Substitutions in a minibinder for a Streptococcus YolD-like protein

Target, the YolD-like protein from Streptococcus: MKKIFSDLLLLLKHYLNGSEQKHSTEKNTVNPDILTTINQALTSKSAVHVIYGSKNFTGHILRLDKDKSQLFLENFKGSITMIIDLQEIKRISILPPSLQRIVET

Starting binder, 83 residues: SKEDRRLAKEYASEVKRLVRKKGGPGAKRLLKMIDKAEELDLEEREPQRVKFAEGNEQEVASVGKAFTKTAWSMKVQIENALQ

Predicted starting complex, target first:
């Protein structure tokens, strides 16, 4: 069962990559909308979905290190801590409350 | 739950709409795989539980949550690509 979901996500990544050329820049300035979303998620204690490079991560924000420009996250179980450079973030989305309730329970 | 089923259907529908809008190589294959994943999710949610094992109900619910999360993630990724 889990294999069909991972196959689906892999197929999606190939589909999206097949329709676009390689990304032009290695280091980008941080999009102000990303910082706004991080602050909103911290305030509401909401889970987030982060797209960075060609990867993604879903979980809770532990903290934002402004000095190092790094976002610290953990998965819902708390078993994985992820550190993502803000410059690598393409998009961050707050999970809708109804989806967050489903995923956490 | 009924809410989880509704969200799964909504997100899967939106993902398919976005894939049809974007088009391109691999769109048809992706649509077929989404339909297959959605069909298996519905099949797993049917009341076919064996009362001998409590884990069957938990696994069915866990599969539903996994599909809903997967569909939402696909929606967000496609939306990002369309920007």
């Amino acid at each position: 069962m889990k294999k069909i979901f991972s196959d689906l996500l892999l197929l999606l990544k190939h589909y999206l990559n097949g329709s676009e050329q390689k990304h032009s820049t290695e280091k980008n300035t941080v999009n102000p909308d990303i910082l706004t979303t991080i602050n909103q998620a911290l305030t509401s204690k909401s889970a987030v979905h982060v797209i960075y490079g060609s990867k993604n991560f879903t979980g809770h924000i532990l903290r934002l290190d402004k000095d190092k420009s790094q976002l610290f996250l953990e998965n819902f179980k708390g078993s994985i801590t992820m550190i993502i450079d803000l410059q690598e973030i393409k998009r961050i989305s707050i999970l809708p409350p109804s989806l967050q309730r489903i995923v956490e329970t | 739950s009924k809410e989880d089923r509704r969200l799964a259907k909504e997100y899967a529908s939106e993902v398919k709409r976005l894939v049809r809008k974007k088009g391109g190589p691999g769109a048809k294959r992706l649509l077929k795989m989404i339909d297959k994943a959605e069909e298996l999710d519905l099949e797993e949610r049917e009341p076919q539980r064996v009362k001998f094992a409590e884990g069957n109900e938990q696994e069915v619910a866990s599969v539903g949550k996994a599909f809903t999360k997967t569909a939402w993630s696909m929606k967000v990724q496609i939306e990002n690509a369309l920007q």

All structures, and every verdict on whether a change helped, hurt or preserved binding, were computed rather than measured.

Round 1. With W72Q, in the binder's third helix, predicted binding got worse. W72 had packed against target H49, S93, L95, P96 and L99, whereas the variant could not be placed reliably on the target. A smaller, polar glutamine probably could not replace the broad indole ring on this largely nonpolar patch. The starting design remained the baseline.

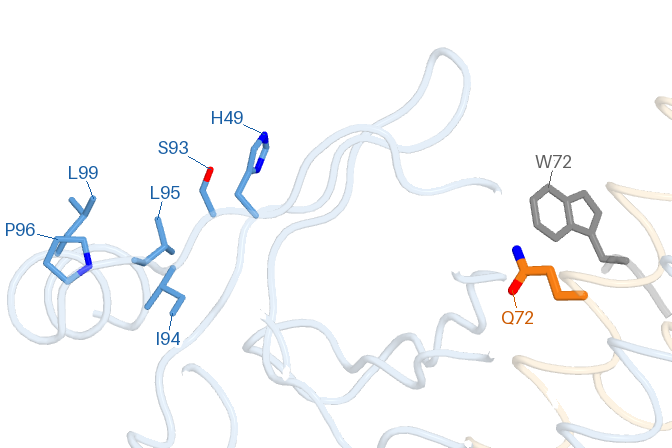
W72Q beside target H49, S93, I94, L95, P96 and L99, with the old side chain gray, the new one orange and target residues blue. Throughout, dashed lines are the polar contacts of just the one model drawn; the description keeps to bonds found in a majority of the models.

Round 2. The N80Y variant's predicted engagement with the target intensified. Near the end of helix 3, asparagine had reached only target R91, while tyrosine also packed against H23, I51 and K90. Its ring plausibly suited both the isoleucine and the long hydrocarbon stems of the basic residues. Binder S73 also gained a hydrogen bond to target H49. This variant became the baseline.

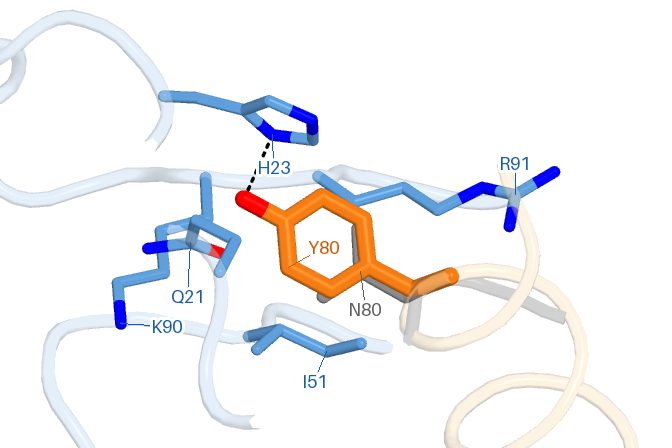
N80Y with target Q21, H23, I51, K90 and R91.

Round 3. Predicted affinity for the A27S/L30N/E79Q variant went down sharply, and no dependable pose emerged. In helix 2, A27 had rested against target Y15, and L30 against L11, L12 and Y15; E79, in helix 3, had only grazed R91. Polar groups facing that hydrophobic surface were a plausible cause, though no substitution was isolated. All three were dropped.

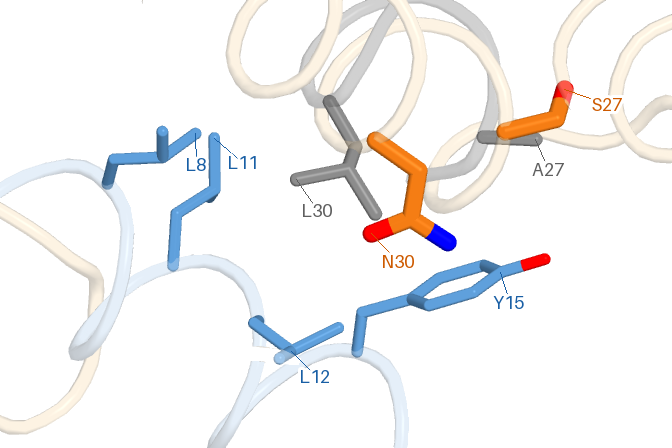
L30N and A27S, overlaid on the earlier design's pose, with target L8, L11, L12 and Y15.

Round 4. The V76E substitution severely compromised modelled affinity. V76, in helix 3, had packed against target H49, but the glutamate variant had no trustworthy pose. Burying a carboxylate in place of a compact nonpolar group may have been too costly. Valine stayed.

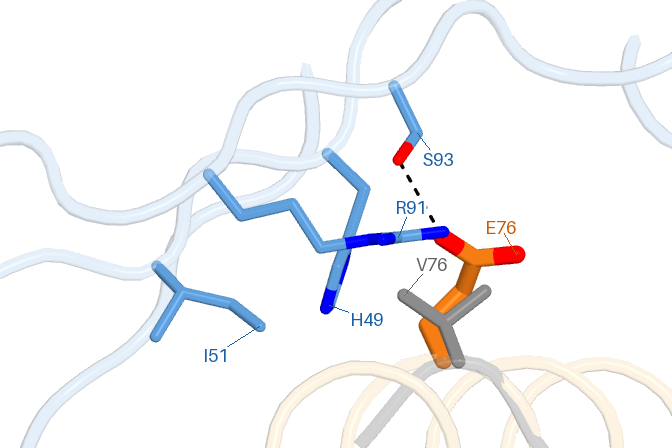
V76E with target H49, I51, R91 and S93.

Round 5. Following K51E, the complex showed impaired binding in the prediction. Neither residue at this position in the binder's first strand touched the target consistently, so the contacts did not explain the loss. Lysine was kept.

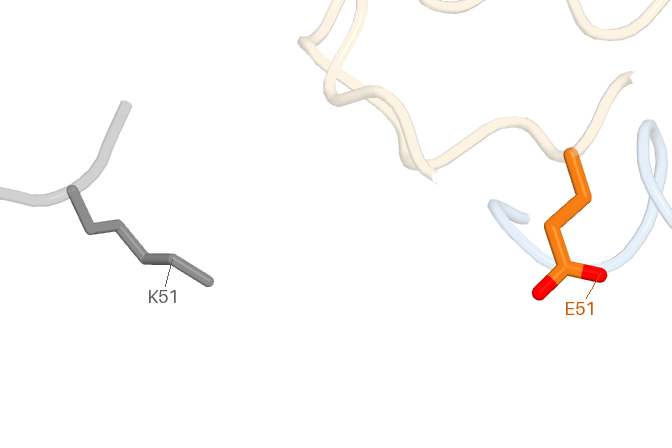
K51E, with the old binder overlaid on the new pose and no target residue near enough to draw.

Round 6. Together, L30F, A37L and V76Y were predicted to leave the binder far less able to bind, and its placement became uncertain. In the baseline, L30 met target L11, L12 and Y15, A37 in helix 2 brushed I4 and L8, and V76 met H49. Each substitution added bulk, so crowding seemed possible, but it could not be assigned to one site. None was retained.

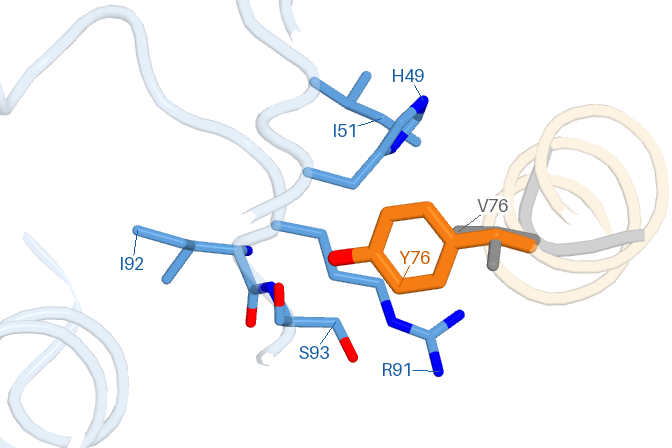
V76Y with target H49, I51, R91, I92 and S93.

Round 7. For F52L, V60F and K69M together, predicted binding got much better. Positions 52 and 60, in the first and second strands, had made no lasting target contact; now L52 packed against target T58, and F60 against F76 and I102. In helix 3, K69 had met V103, whereas M69 also reached F76, L95 and I102. The aromatic ring and the flexible, uncharged methionine appeared to share one hydrophobic patch, although this round could not apportion credit. All three joined N80Y in the baseline.

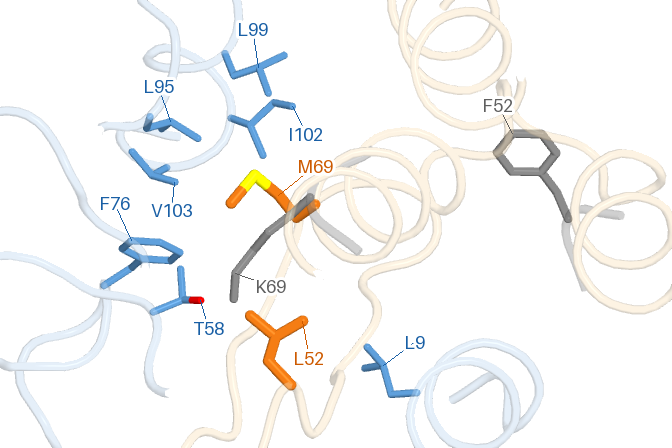
K69M and F52L with target L9, T58, F76, L95, L99, I102 and V103.

Round 8. The E79D variant's computed engagement with the target remained about steady. E79 formed a salt bridge with target R91 in the current baseline, while the shorter aspartate scarcely reached it. The bridge therefore seemed to add little. The baseline kept E79.

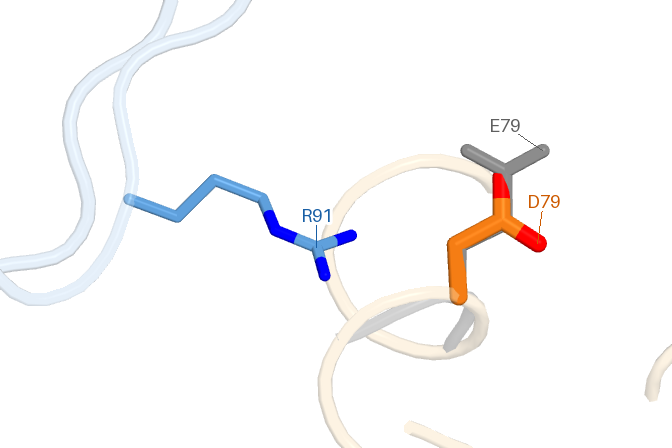
E79D with target R91.

Round 9. Predicted affinity for the V19F/K36H/T68G variant fell steeply. In helix 1, V19 had packed against target Y15 and shared a backbone hydrogen bond with it; F19 added L12 but lost that bond. H36, in helix 2, loosened the lysine's contact with target I4. G68 gave up the threonine's packing on L99 and I102 and may have destabilized helix 3. Any of these could have contributed, and all were discarded.

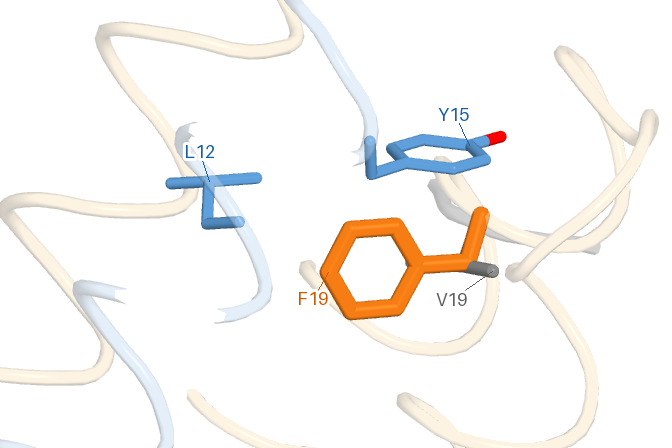
V19F with target L12 and Y15.

Round 10. L30I left predicted affinity essentially intact. Leucine packed against target L11 and Y15 in this baseline, and isoleucine kept both while adding L12. Set against the asparagine and phenylalanine variants, this suggested a preference for a medium aliphatic side chain, though those variants had carried other substitutions. L30 stayed.

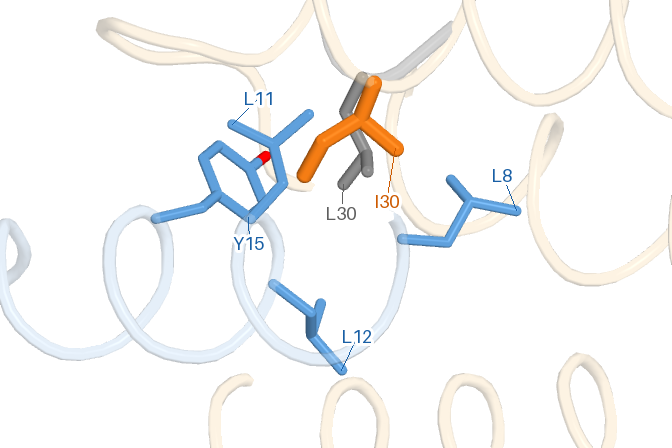
L30I with target L8, L11, L12 and Y15.

Round 11. Following L40F, the complex showed roughly unchanged modelled binding. This loop residue traded target F5 for I4 while keeping K2, and binder A37 lost its own contact with I4. The larger ring apparently redistributed packing without improving it, and was not adopted.

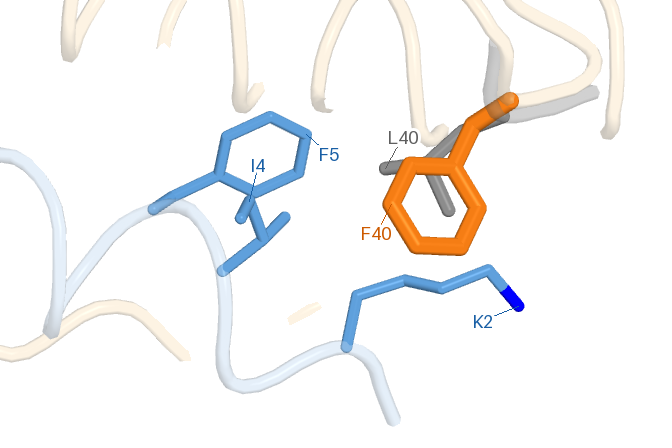
L40F with target K2, I4 and F5.

Round 12. G23A was predicted to leave the binder about as able to bind as before. Both residues, in the loop after helix 1, made a backbone hydrogen bond with target Y15, an interaction that needs no particular side chain. The baseline kept glycine.

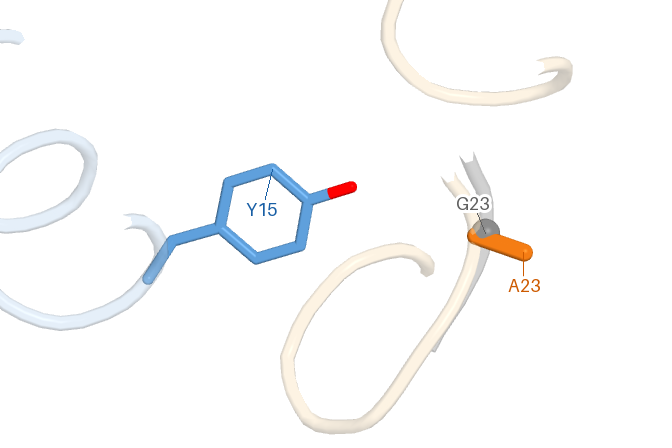
G23A with target Y15.

Round 13. With Q48V, L52F and F67L combined, predicted binding got much worse. In strand 1, V48 packed against target K2 and F5 but could not make the glutamine's hydrogen bond to the K2 backbone, and F52 met L9 instead of T58. L67, in helix 3, still touched F5. Binder E44 also lost its salt bridge with target K2. Weaker polar anchoring may have mattered, but the effects were not separable, and the set was dropped.

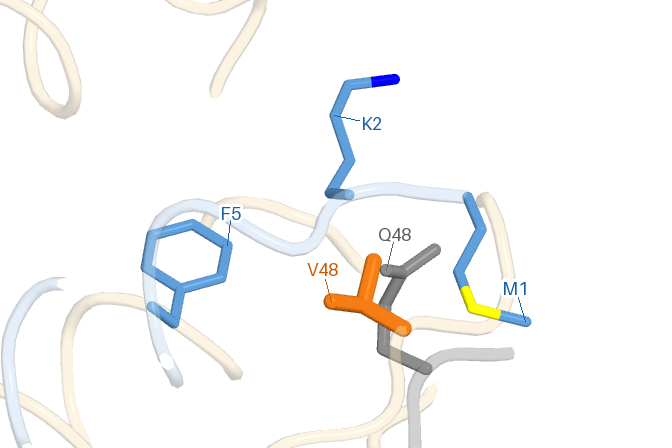
Q48V with target M1, K2 and F5.

Round 14. The F60D variant's predicted engagement faded markedly. Phenylalanine had packed against target F76 and I102, while aspartate held no stable contact. A short, charged side chain presumably suited that hydrophobic patch poorly. This supported keeping F60, though it did not measure its advantage over the original valine.

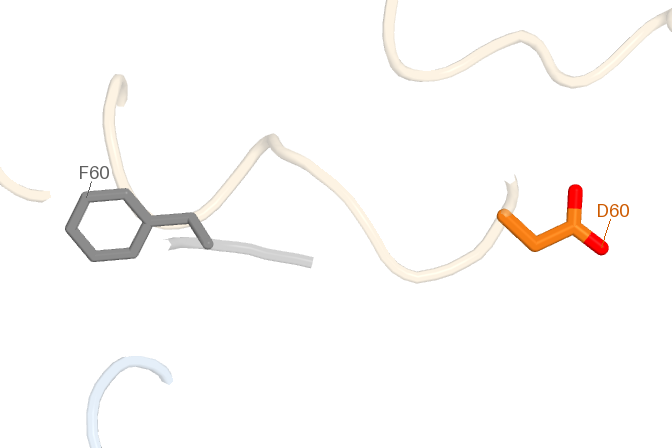
F60D, with the old binder overlaid on the new pose and no target residue near enough to draw.

Round 15. Predicted affinity for the I34V/M69G/L82T variant went far down. Position 34, in helix 2, only skimmed target L8 either way, and position 82, at the end of helix 3, made no regular contact. G69 lost the methionine's packing on F76, L95, I102 and V103, making it the likeliest cause, although the other two could have affected the binder's fold. The baseline stood.

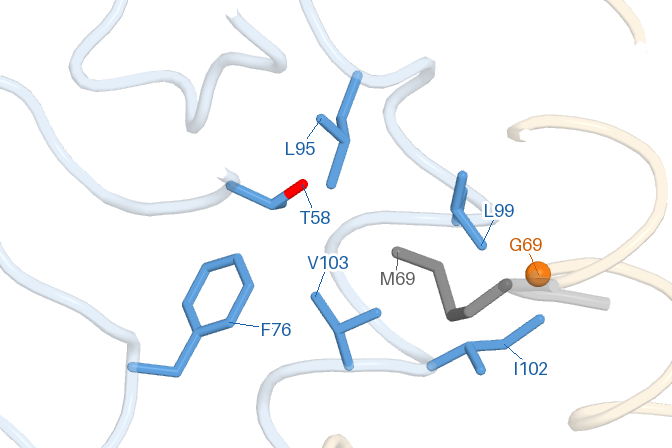
M69G with target T58, F76, L95, L99, I102 and V103.

Round 16. The T70S substitution largely spared computed affinity. Threonine, in helix 3, had packed against target F5, L8 and L9, while serine only brushed F5 and L9. New contacts, from binder L52 to target L9 and from binder Q77 to target N56, may have offset the missing methyl group. T70 was kept.

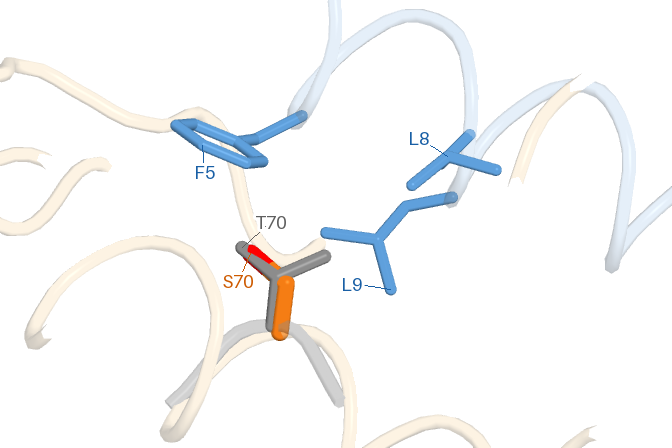
T70S with target F5, L8 and L9.

Round 17. Following L52F alone, the complex showed impaired predicted binding. F52 kept leucine's contact with target T58 and added L9, but binder A53 lost target N56 and binder W72 lost S93. The bulkier ring may have displaced its neighbours. This reversion indicated that leucine had contributed in round 7, and L52 stayed.

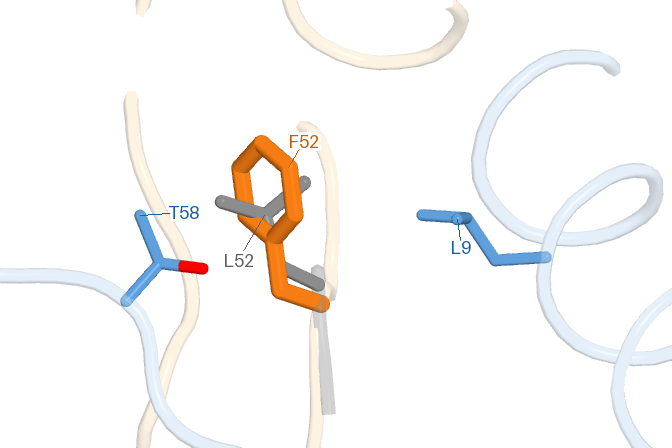
L52F with target L9 and T58.

The best design was the round 7 baseline, carrying F52L, V60F, K69M and N80Y. It was predicted to bind far better than the starting design, with a confidently modelled interface.

Final binder: SKEDRRLAKEYASEVKRLVRKKGGPGAKRLLKMIDKAEELDLEEREPQRVKLAEGNEQEFASVGKAFTMTAWSMKVQIEYALQ

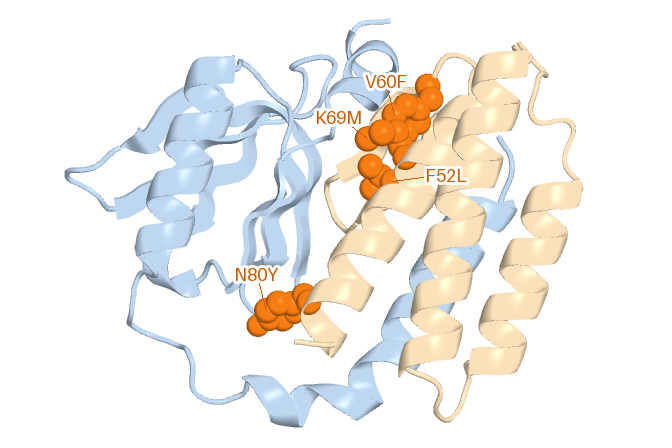
The final complex, with the target pale blue, the binder pale orange and side chains that differ from the start shown as orange spheres.

The predictions favored broad nonpolar coverage of this target. Helix 3 supplied a large aromatic W72 against target H49, S93, L95, P96 and L99, a compact V76 against H49, and Y80 against H23, I51, K90 and R91. Binder F60 and M69 covered the patch around target F76 and I102, while leucine suited position 52, beside target T58, better than phenylalanine. Along the target's N-terminal helix, leucine or isoleucine served at binder position 30, facing L11 and Y15. Binder Q48 and E44 made polar contacts with target K2, though neither was tested alone.

The predictions disfavored glutamine at binder position 72, acidic residues at 60 and 76 and, for unclear reasons, glutamate at 51. Combined substitutions also warned, less conclusively, against glycine at 68 or 69 and extra bulk at 30 or 76. Conservative changes at 23, 40, 70 and 79 were tolerated, and an added contact did not by itself mean better predicted binding.